Reading the interface of a minibinder against a Flammeovirga protein

The starting design is a helical minibinder of 63 residues that rests its first and third helices against the target, a bifunctional deaminase-reductase C-terminal domain-containing protein from the bacterium Flammeovirga. Every structure and outcome here is computed, and none comes from a binding measurement.

Target sequence: MRKIITYIAMSIDGKIADAKGGVQWLDEFTHNDENYGYDEFYKSIDTTIMGNTTYQHIKNMGVDFPYKGKINYVITKNRDKLKEDHIDFISEDVMGTVRSLKNFPSDKDIWLIGGGKINSLLQDNGLIDEMRLFIAPVVLGNGVPLFSPFGKISKFKLISSKQYASGMVEMRYKKLEV

Starting design: DIRERMERFFADFIRIARRQGYSDEQLDRIKEKMSEFIEENPDDDDEDDWLEAAVQIVKEVLN

Backbone model:
Amino acid sequence: MRKIITYIAMSIDGKIADAKGGVQWLDEFTHNDENYGYDEFYKSIDTTIMGNTTYQHIKNMGVDFPYKGKINYVITKNRDKLKEDHIDFISEDVMGTVRSLKNFPSDKDIWLIGGGKINSLLQDNGLIDEMRLFIAPVVLGNGVPLFSPFGKISKFKLISSKQYASGMVEMRYKKLEV
Amino acid sequence: DIRERMERFFADFIRIARRQGYSDEQLDRIKEKMSEFIEENPDDDDEDDWLEAAVQIVKEVLN
Repeated sequence: MRKIITYIAMSIDGKIADAKGGVQWLDEFTHNDENYGYDEFYKSIDTTIMGNTTYQHIKNMGVDFPYKGKINYVITKNRDKLKEDHIDFISEDVMGTVRSLKNFPSDKDIWLIGGGKINSLLQDNGLIDEMRLFIAPVVLGNGVPLFSPFGKISKFKLISSKQYASGMVEMRYKKLEV
Repeated sequence: DIRERMERFFADFIRIARRQGYSDEQLDRIKEKMSEFIEENPDDDDEDDWLEAAVQIVKEVLN
């Protein structure tokens, strides 16, 4: 069965974006010489899942959609009139679609891009199989949390950790089946 | 209606296969086998059976 994997950076205090939704605080940690295993990770997935807010942020960057080589799903509450080649917009039976994606025969995994609301939706339904969390040595205070504060308690097993010269720490967690 | 629910369930797998870039011939074969499953199992209301069939059909056509 394919895995849904969270590959994402966060602050020490668990924020994935600052109060304005920005990620510029990551710029000093994402130097040209270190890509944090991104190339291998990106090759290992064939599918992305993201929330509409995250999609809109990407769209507003004024550049081509960066994941055109992948199968992209955008979860939205409304049936938008947006038509984009290479993107499926999902508004009804989200959990049924995600289960079909996980069970579809493929050698590659699924990347949960974010943001916080979609992270919580999938986590509360036990659908995040692994987490690759990159903890930056920054406290943001007010910002967008990795998970909604009203989620269910769930447990993960630490698989590995890696310290980077930049001060970033990668933590890899696997979902516990209890 | 069991048949209608099965058709909706299988439609997700067909949509995913199309996005994976499988040929029209492969998609037609998947659809044919799924239709056969529906005709042969009209009273099967167990979604676990539908899932197993969908996964097996896709594996058989794509190998």

On the binder's first helix, F13 and I16 lie against the target's helical S100, with I16 also reaching L101. Both touch the target's loop residue F104, as do binder residues A17, Q20, Y22 and V58. The binder's R19 and Q20 meet I71 on a target strand, while R15 and R19 form salt bridges with the target's D88. From the third helix, L51 and V55 contact the target's N103, and V58 and K59 its P105. Each mutant carries one edit to the best design so far and is compared with that design.

Q: Is binding to the target predicted to get worse or better with I16V?

A: Worse, most likely. I16, on the first helix, nestles against the target's S100, L101 and F104. With valine, the binder cannot be placed with confidence. Valine is also hydrophobic and branched but is one carbon shorter, so it may leave this patch underfilled. I16 stays.

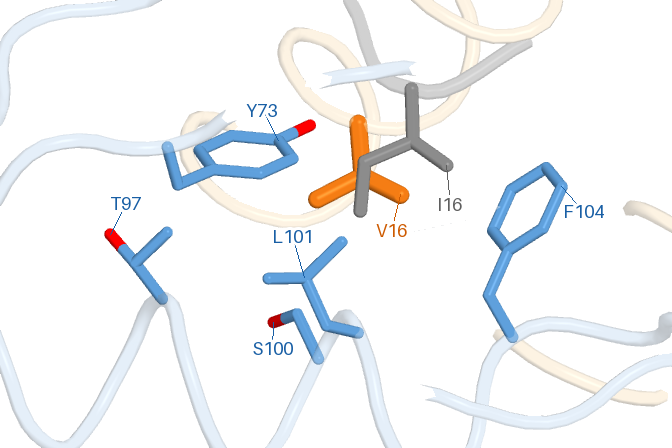
I16V beside target residues Y73, T97, S100, L101 and F104, with the old side chain gray, the new one orange and the target's residues blue. Dashes in these pictures mark polar contacts in a single prediction; the discussion ignores those that don't recur across predictions.

Q: Is the D12Y mutant expected to bind worse than the best design so far?

A: Yes, worse. D12, on the first helix, only grazes the target's G96, T97 and S100, and the tyrosine mutant has no reliable modelled pose. A large aromatic ring may not fit so close to the target's helix. The edit is dropped.

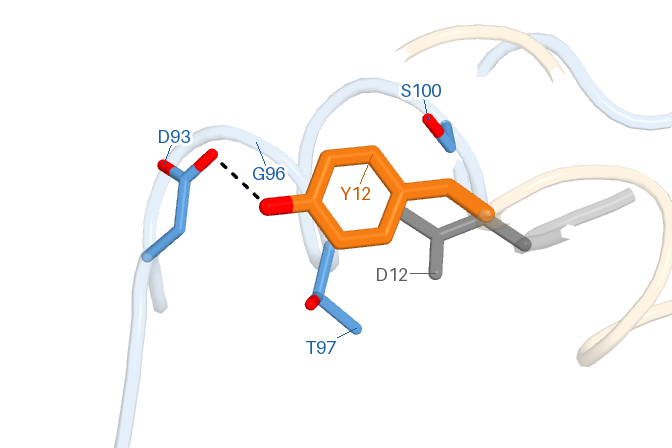
L

Q: If I introduce L62Q, does predicted binding go down?

A: No, it goes up. L62, in the binder's C-terminal tail, has no lasting contact with the target. Glutamine hydrogen-bonds to the backbone of the target's P105. Its amide can donate a hydrogen bond, as leucine's side chain cannot, which may explain the gain. L62Q is carried forward.

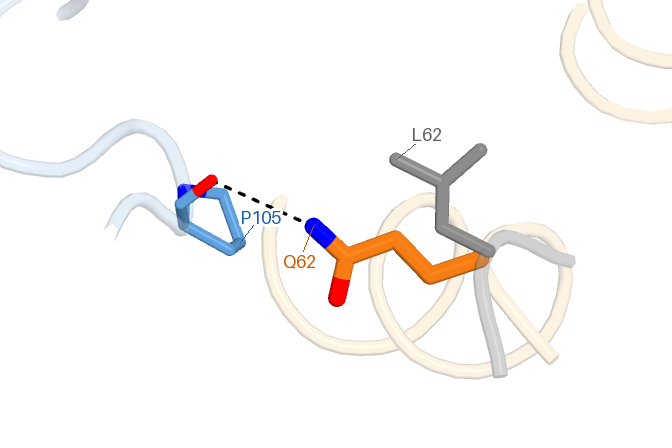
L62Q near the target's P105.

Q: Does R19Y make modelled binding worse or better?

A: Worse, most likely. R19, on the first helix, rests on the target's I71 and forms a salt bridge with its D88. Tyrosine touches both residues but has no positive charge to offer the aspartate. The lost charge pair is the probable cost, and R19 stays.

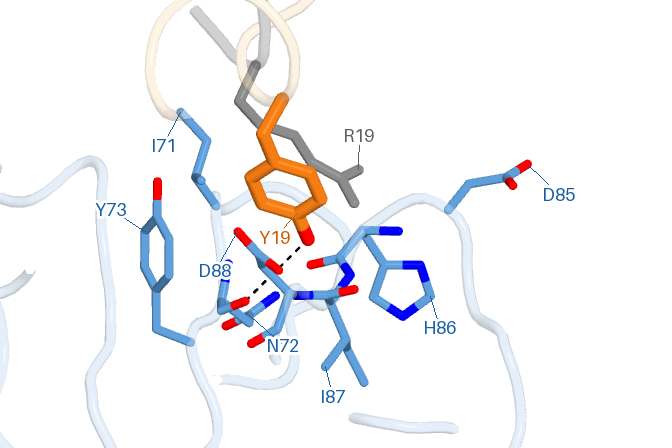
R19Y with nearby target residues, including I71, Y73 and D88.

Q: Is R19P a worse binder than the best design so far, by prediction?

A: Yes, far worse. Arginine's contacts with the target's I71 and D88 give way to an uncertain pose. Like tyrosine, proline cannot make the salt bridge. It also lacks a backbone NH and tends to distort helices, which could explain the larger loss. The edit is discarded.

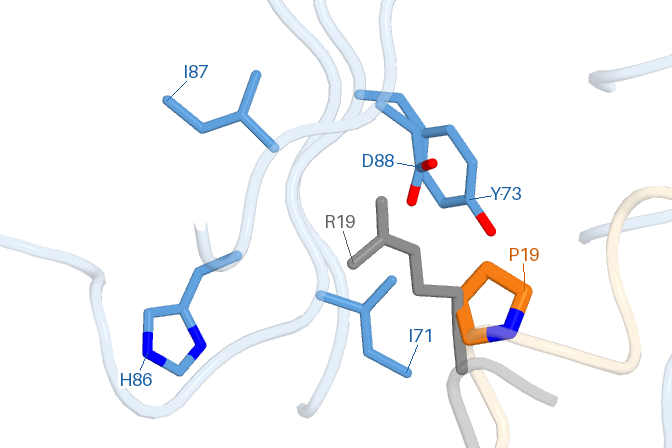
R19P with target residues I71, Y73, H86, I87 and D88.

Q: If I introduce A17Q, is binding expected to fall?

A: Yes, it drops sharply. A17, on the first helix, sets its methyl group against the target's F104. With glutamine, no trustworthy pose emerges. The space beside the ring is probably too tight for a longer, polar side chain. A17 stays.

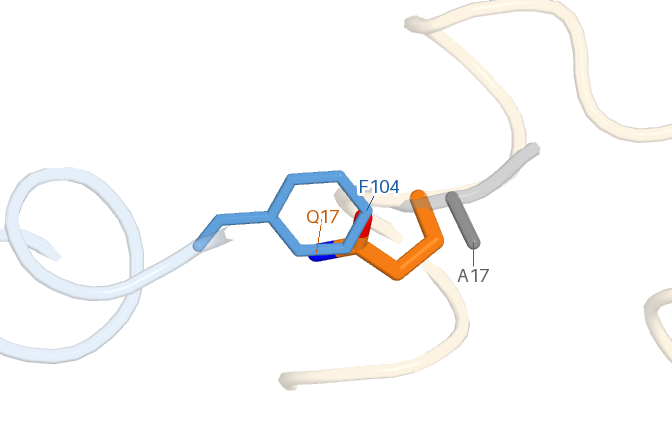
A17Q laid onto the earlier design's pose, beside the target's F104.

Q: Does predicted binding get worse or better with Q20H?

A: Better, most likely. In the best design so far, Q20 on the first helix hydrogen-bonds to the target's D46 and lies against its I71 and F104. Histidine gives up that bond but keeps the other contacts, and the binder's D12 gains a hydrogen bond to the target's T97. A flat ring may fit better between I71 and F104, though the gain could also come from the new bond elsewhere. Q20H is carried forward.

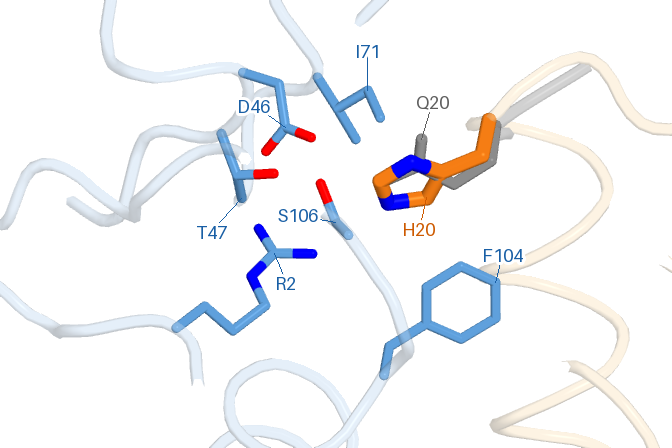
Q20H with nearby target residues, including D46, I71 and F104.

Q: Is the D12T mutant computed to bind worse than the best design so far?

A: No, better. Threonine trades the hydrogen bond between D12 and the target's T97 for close packing against the same residue. Given the result with tyrosine, a compact, uncharged side chain seems to suit this spot, and a snug fit may be worth more than an exposed hydrogen bond. D12T is carried forward.

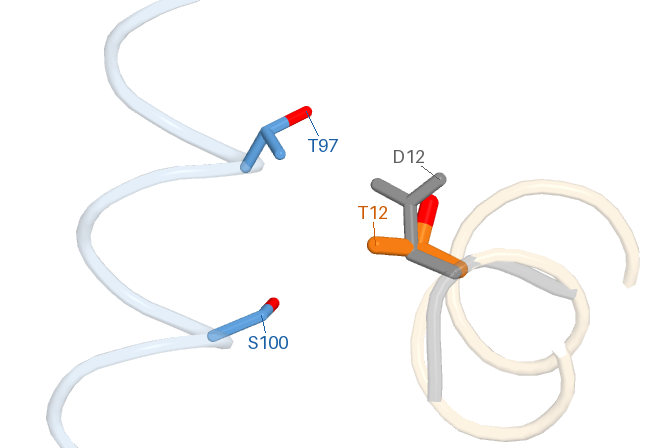
D12T beside the target's T97 and S100.

Q: If I introduce D1S, does modelled binding go down?

A: No, it holds steady. Neither aspartate nor serine at the binder's N-terminus makes a consistent contact with the target, so the lost charge probably matters little to the interface. The design keeps D1.

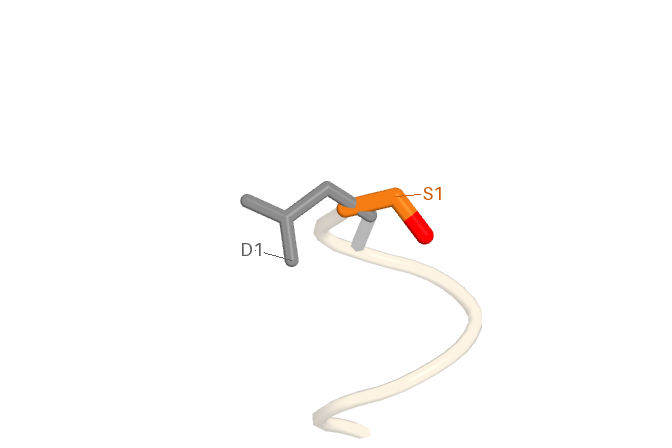
D1S, with no target residue close enough to be drawn.

Q: Should I expect worse or better binding with Y22I?

A: Worse, most likely. Y22, in the loop after the first helix, leans on the target's F104, whereas isoleucine hardly reaches it. Being hydrophobic is apparently not enough here, and the length and flat face of a ring may be needed. Y22 stays.

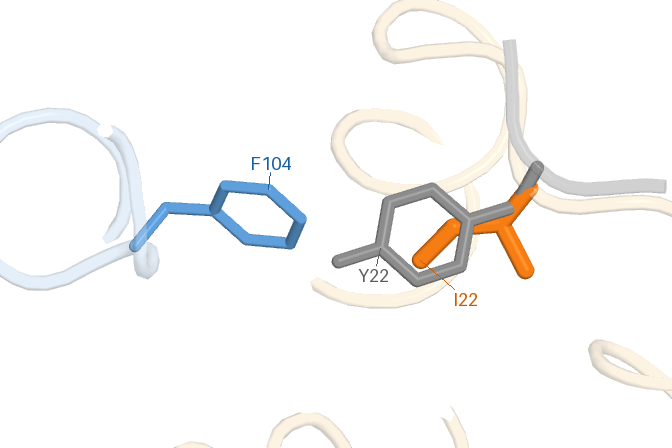
Y22I beside the target's F104.

Q: Is E52A predicted to bind worse than the best design so far?

A: No, they're comparable. E52 is on the third helix, next in sequence to the interface residue L51, but neither it nor alanine holds a contact with the target. Alanine also suits helices, so little disturbance is expected. The edit is not taken up.

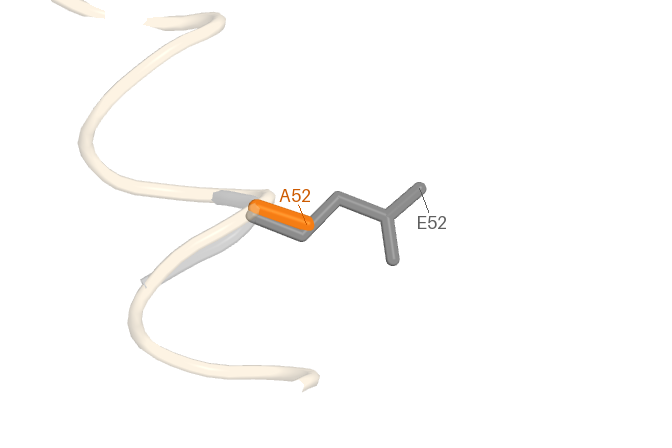
E52A, with no target residue near enough to show.

Q: If I introduce Y22F, does computed binding drop?

A: No, it stays about level. Phenylalanine lies against the target's F104 just as tyrosine does. Together with Y22I, this suggests that the aromatic ring does the work and the hydroxyl adds little. With no clear gain, Y22 remains.

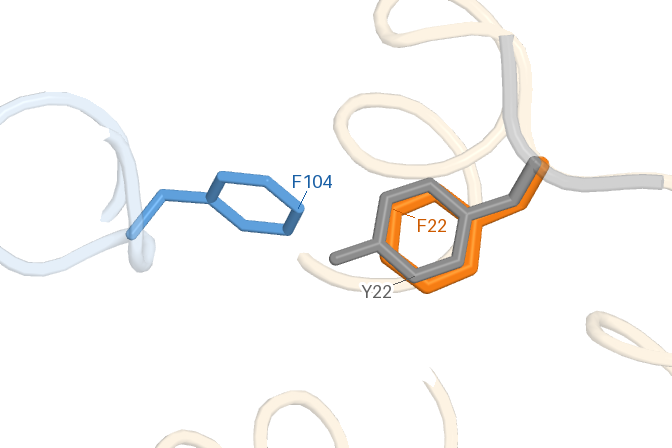
Y22F next to the target's F104.

Q: Is predicted binding worse or better with A17N?

A: Much worse, most likely. Alanine fits against the target's F104, while the asparagine mutant settles into no dependable pose. Asparagine is shorter than glutamine but still polar and larger than alanine, and it is less at home in a helix. Both edits point to a need for a small, nonpolar residue, and A17 stays.

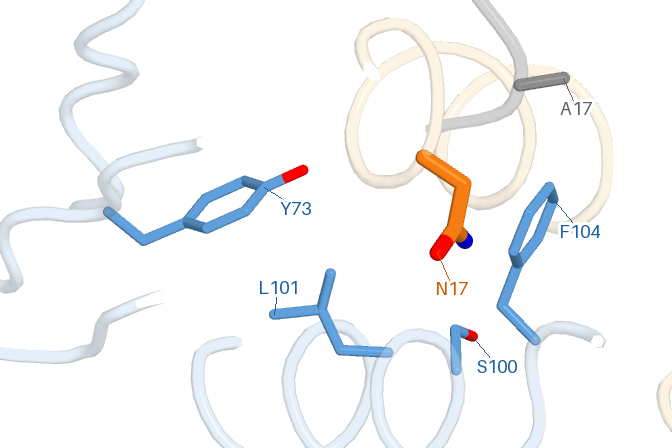
A17N laid onto the earlier design's pose, with target residues Y73, S100, L101 and F104.

Q: Is the Q62E mutant modelled as a worse binder than the best design so far?

A: No, they're comparable. By now the tail residue Q62 only brushes the target's P105, and glutamate has no persistent contact at all. The earlier backbone hydrogen bond therefore looks dispensable in this design, and the contacts do not fully explain the benefit of L62Q. The design keeps Q62.

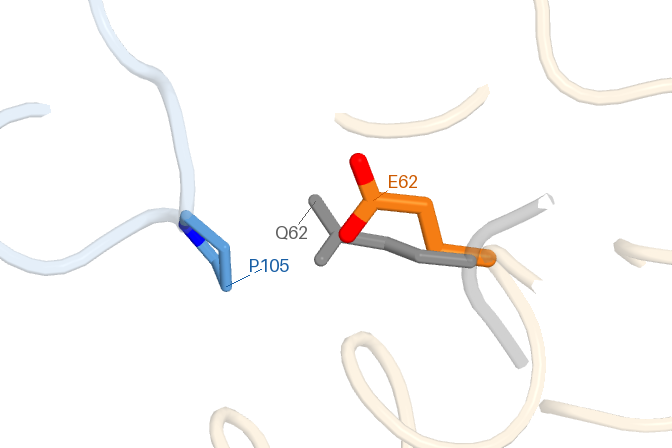
Q62E near the target's P105.

Q: If I introduce V55E, does predicted binding go down?

A: Yes, it drops. V55, on the third helix, sits against the target's N103, and glutamate touches P105 instead. Elsewhere, the binder's F13 picks up the target's N103, and the binder's D48 forms a salt bridge with the target's R99. These additions do not make up the loss, perhaps because placing a charge where valine packed is costly. V55 stays.

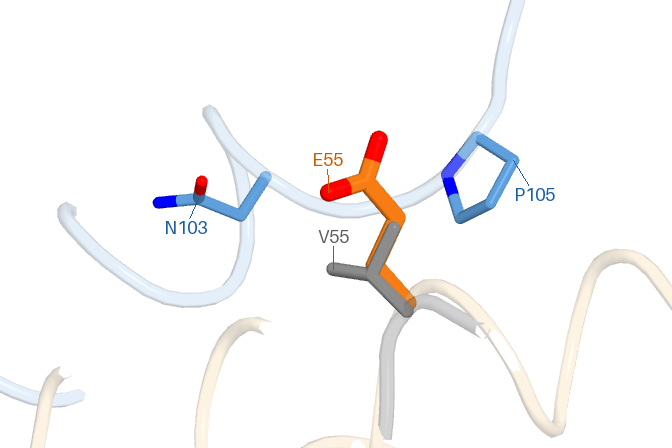
V55E with the target's N103 and P105.

Q: Does F9W make expected binding worse or better?

A: Worse, most likely. At this position on the first helix, phenylalanine and tryptophan both just skim the target's S100, so the contacts do not explain the result. The larger ring might upset the binder's own packing. The edit is dropped.

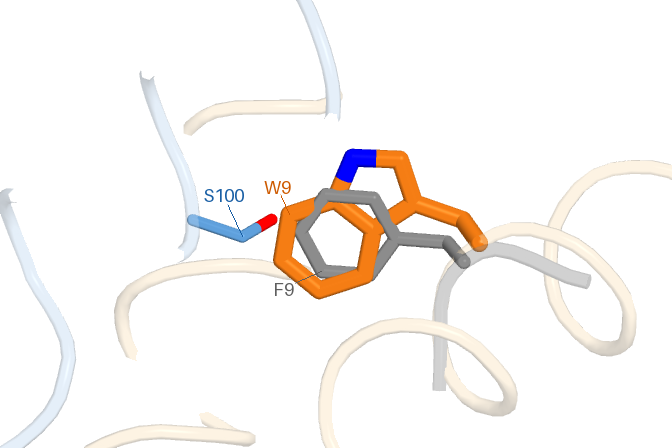
F9W near the target's S100.

Q: Is F13L predicted to be a worse binder than the best design so far?

A: Yes, worse. F13, on the first helix, spans the target's S100 and F104. Leucine keeps S100 but loses F104. As at binder position 22, replacing a ring with an aliphatic side chain seems to give up useful contact with that phenylalanine. F13 stays.

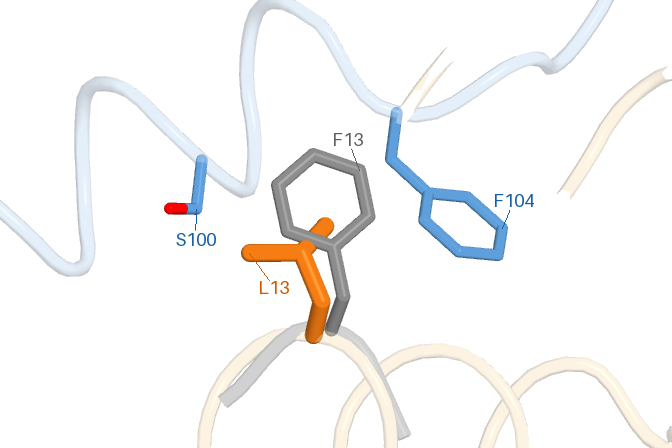
F13L beside the target's S100 and F104.

Q: If I introduce L51K, does modelled binding fall?

A: No, it holds steady. L51, on the third helix, rests against the target's N103, and so does lysine. Its hydrocarbon stem can probably stand in for leucine while its charged tip stays in water. The design keeps L51.

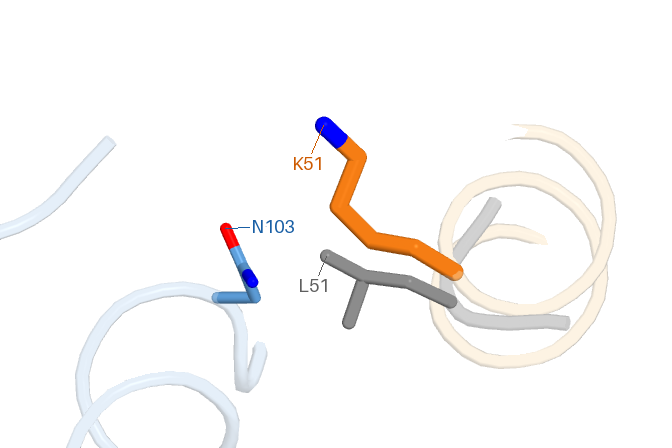
L51K beside the target's N103.

The best design overall carries L62Q, Q20H and D12T. It is predicted to bind far better than the starting design, and its interface is modelled with confidence.

Final design: DIRERMERFFATFIRIARRHGYSDEQLDRIKEKMSEFIEENPDDDDEDDWLEAAVQIVKEVQN

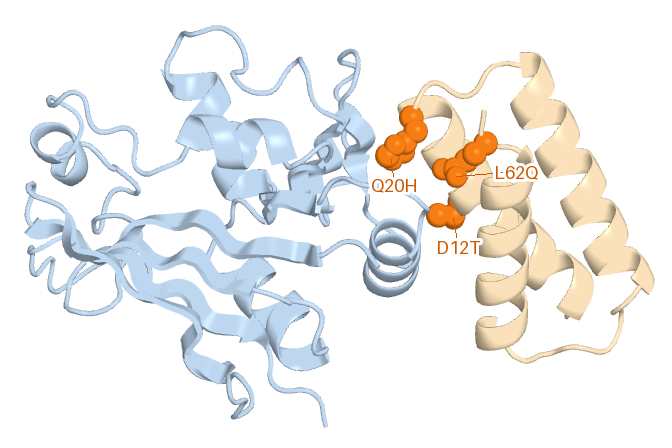
The whole final complex, with the target pale blue, the binder pale orange and the side chains that differ from the start as orange spheres.

The predictions favor a binder that closely surrounds the target's F104. That means aromatic rings at binder positions 13 and 22, where tyrosine and phenylalanine serve equally at 22, along with isoleucine at 16, a small alanine at 17 and histidine at 20. On either side of this cluster, they favor a compact threonine at 12 against the target's T97 and an arginine at 19 to pair with the target's D88.

On the third helix, valine is preferred to glutamate at 55, while position 51 accepts leucine or lysine against the target's N103. The binder's V58 and K59 cover the target's P105, though neither is tested by an edit. At binder position 62, glutamine does better than leucine and glutamate matches glutamine, while the edits at 1 and 52 make little difference.

The predictions argue against shortening the binder's I16, replacing its rings at 13 or 22 with aliphatic side chains, adding bulk at 9 or 12, and removing the charge at 19. The largest predicted losses come from larger, polar residues at 17 and from proline at 19 in the first helix.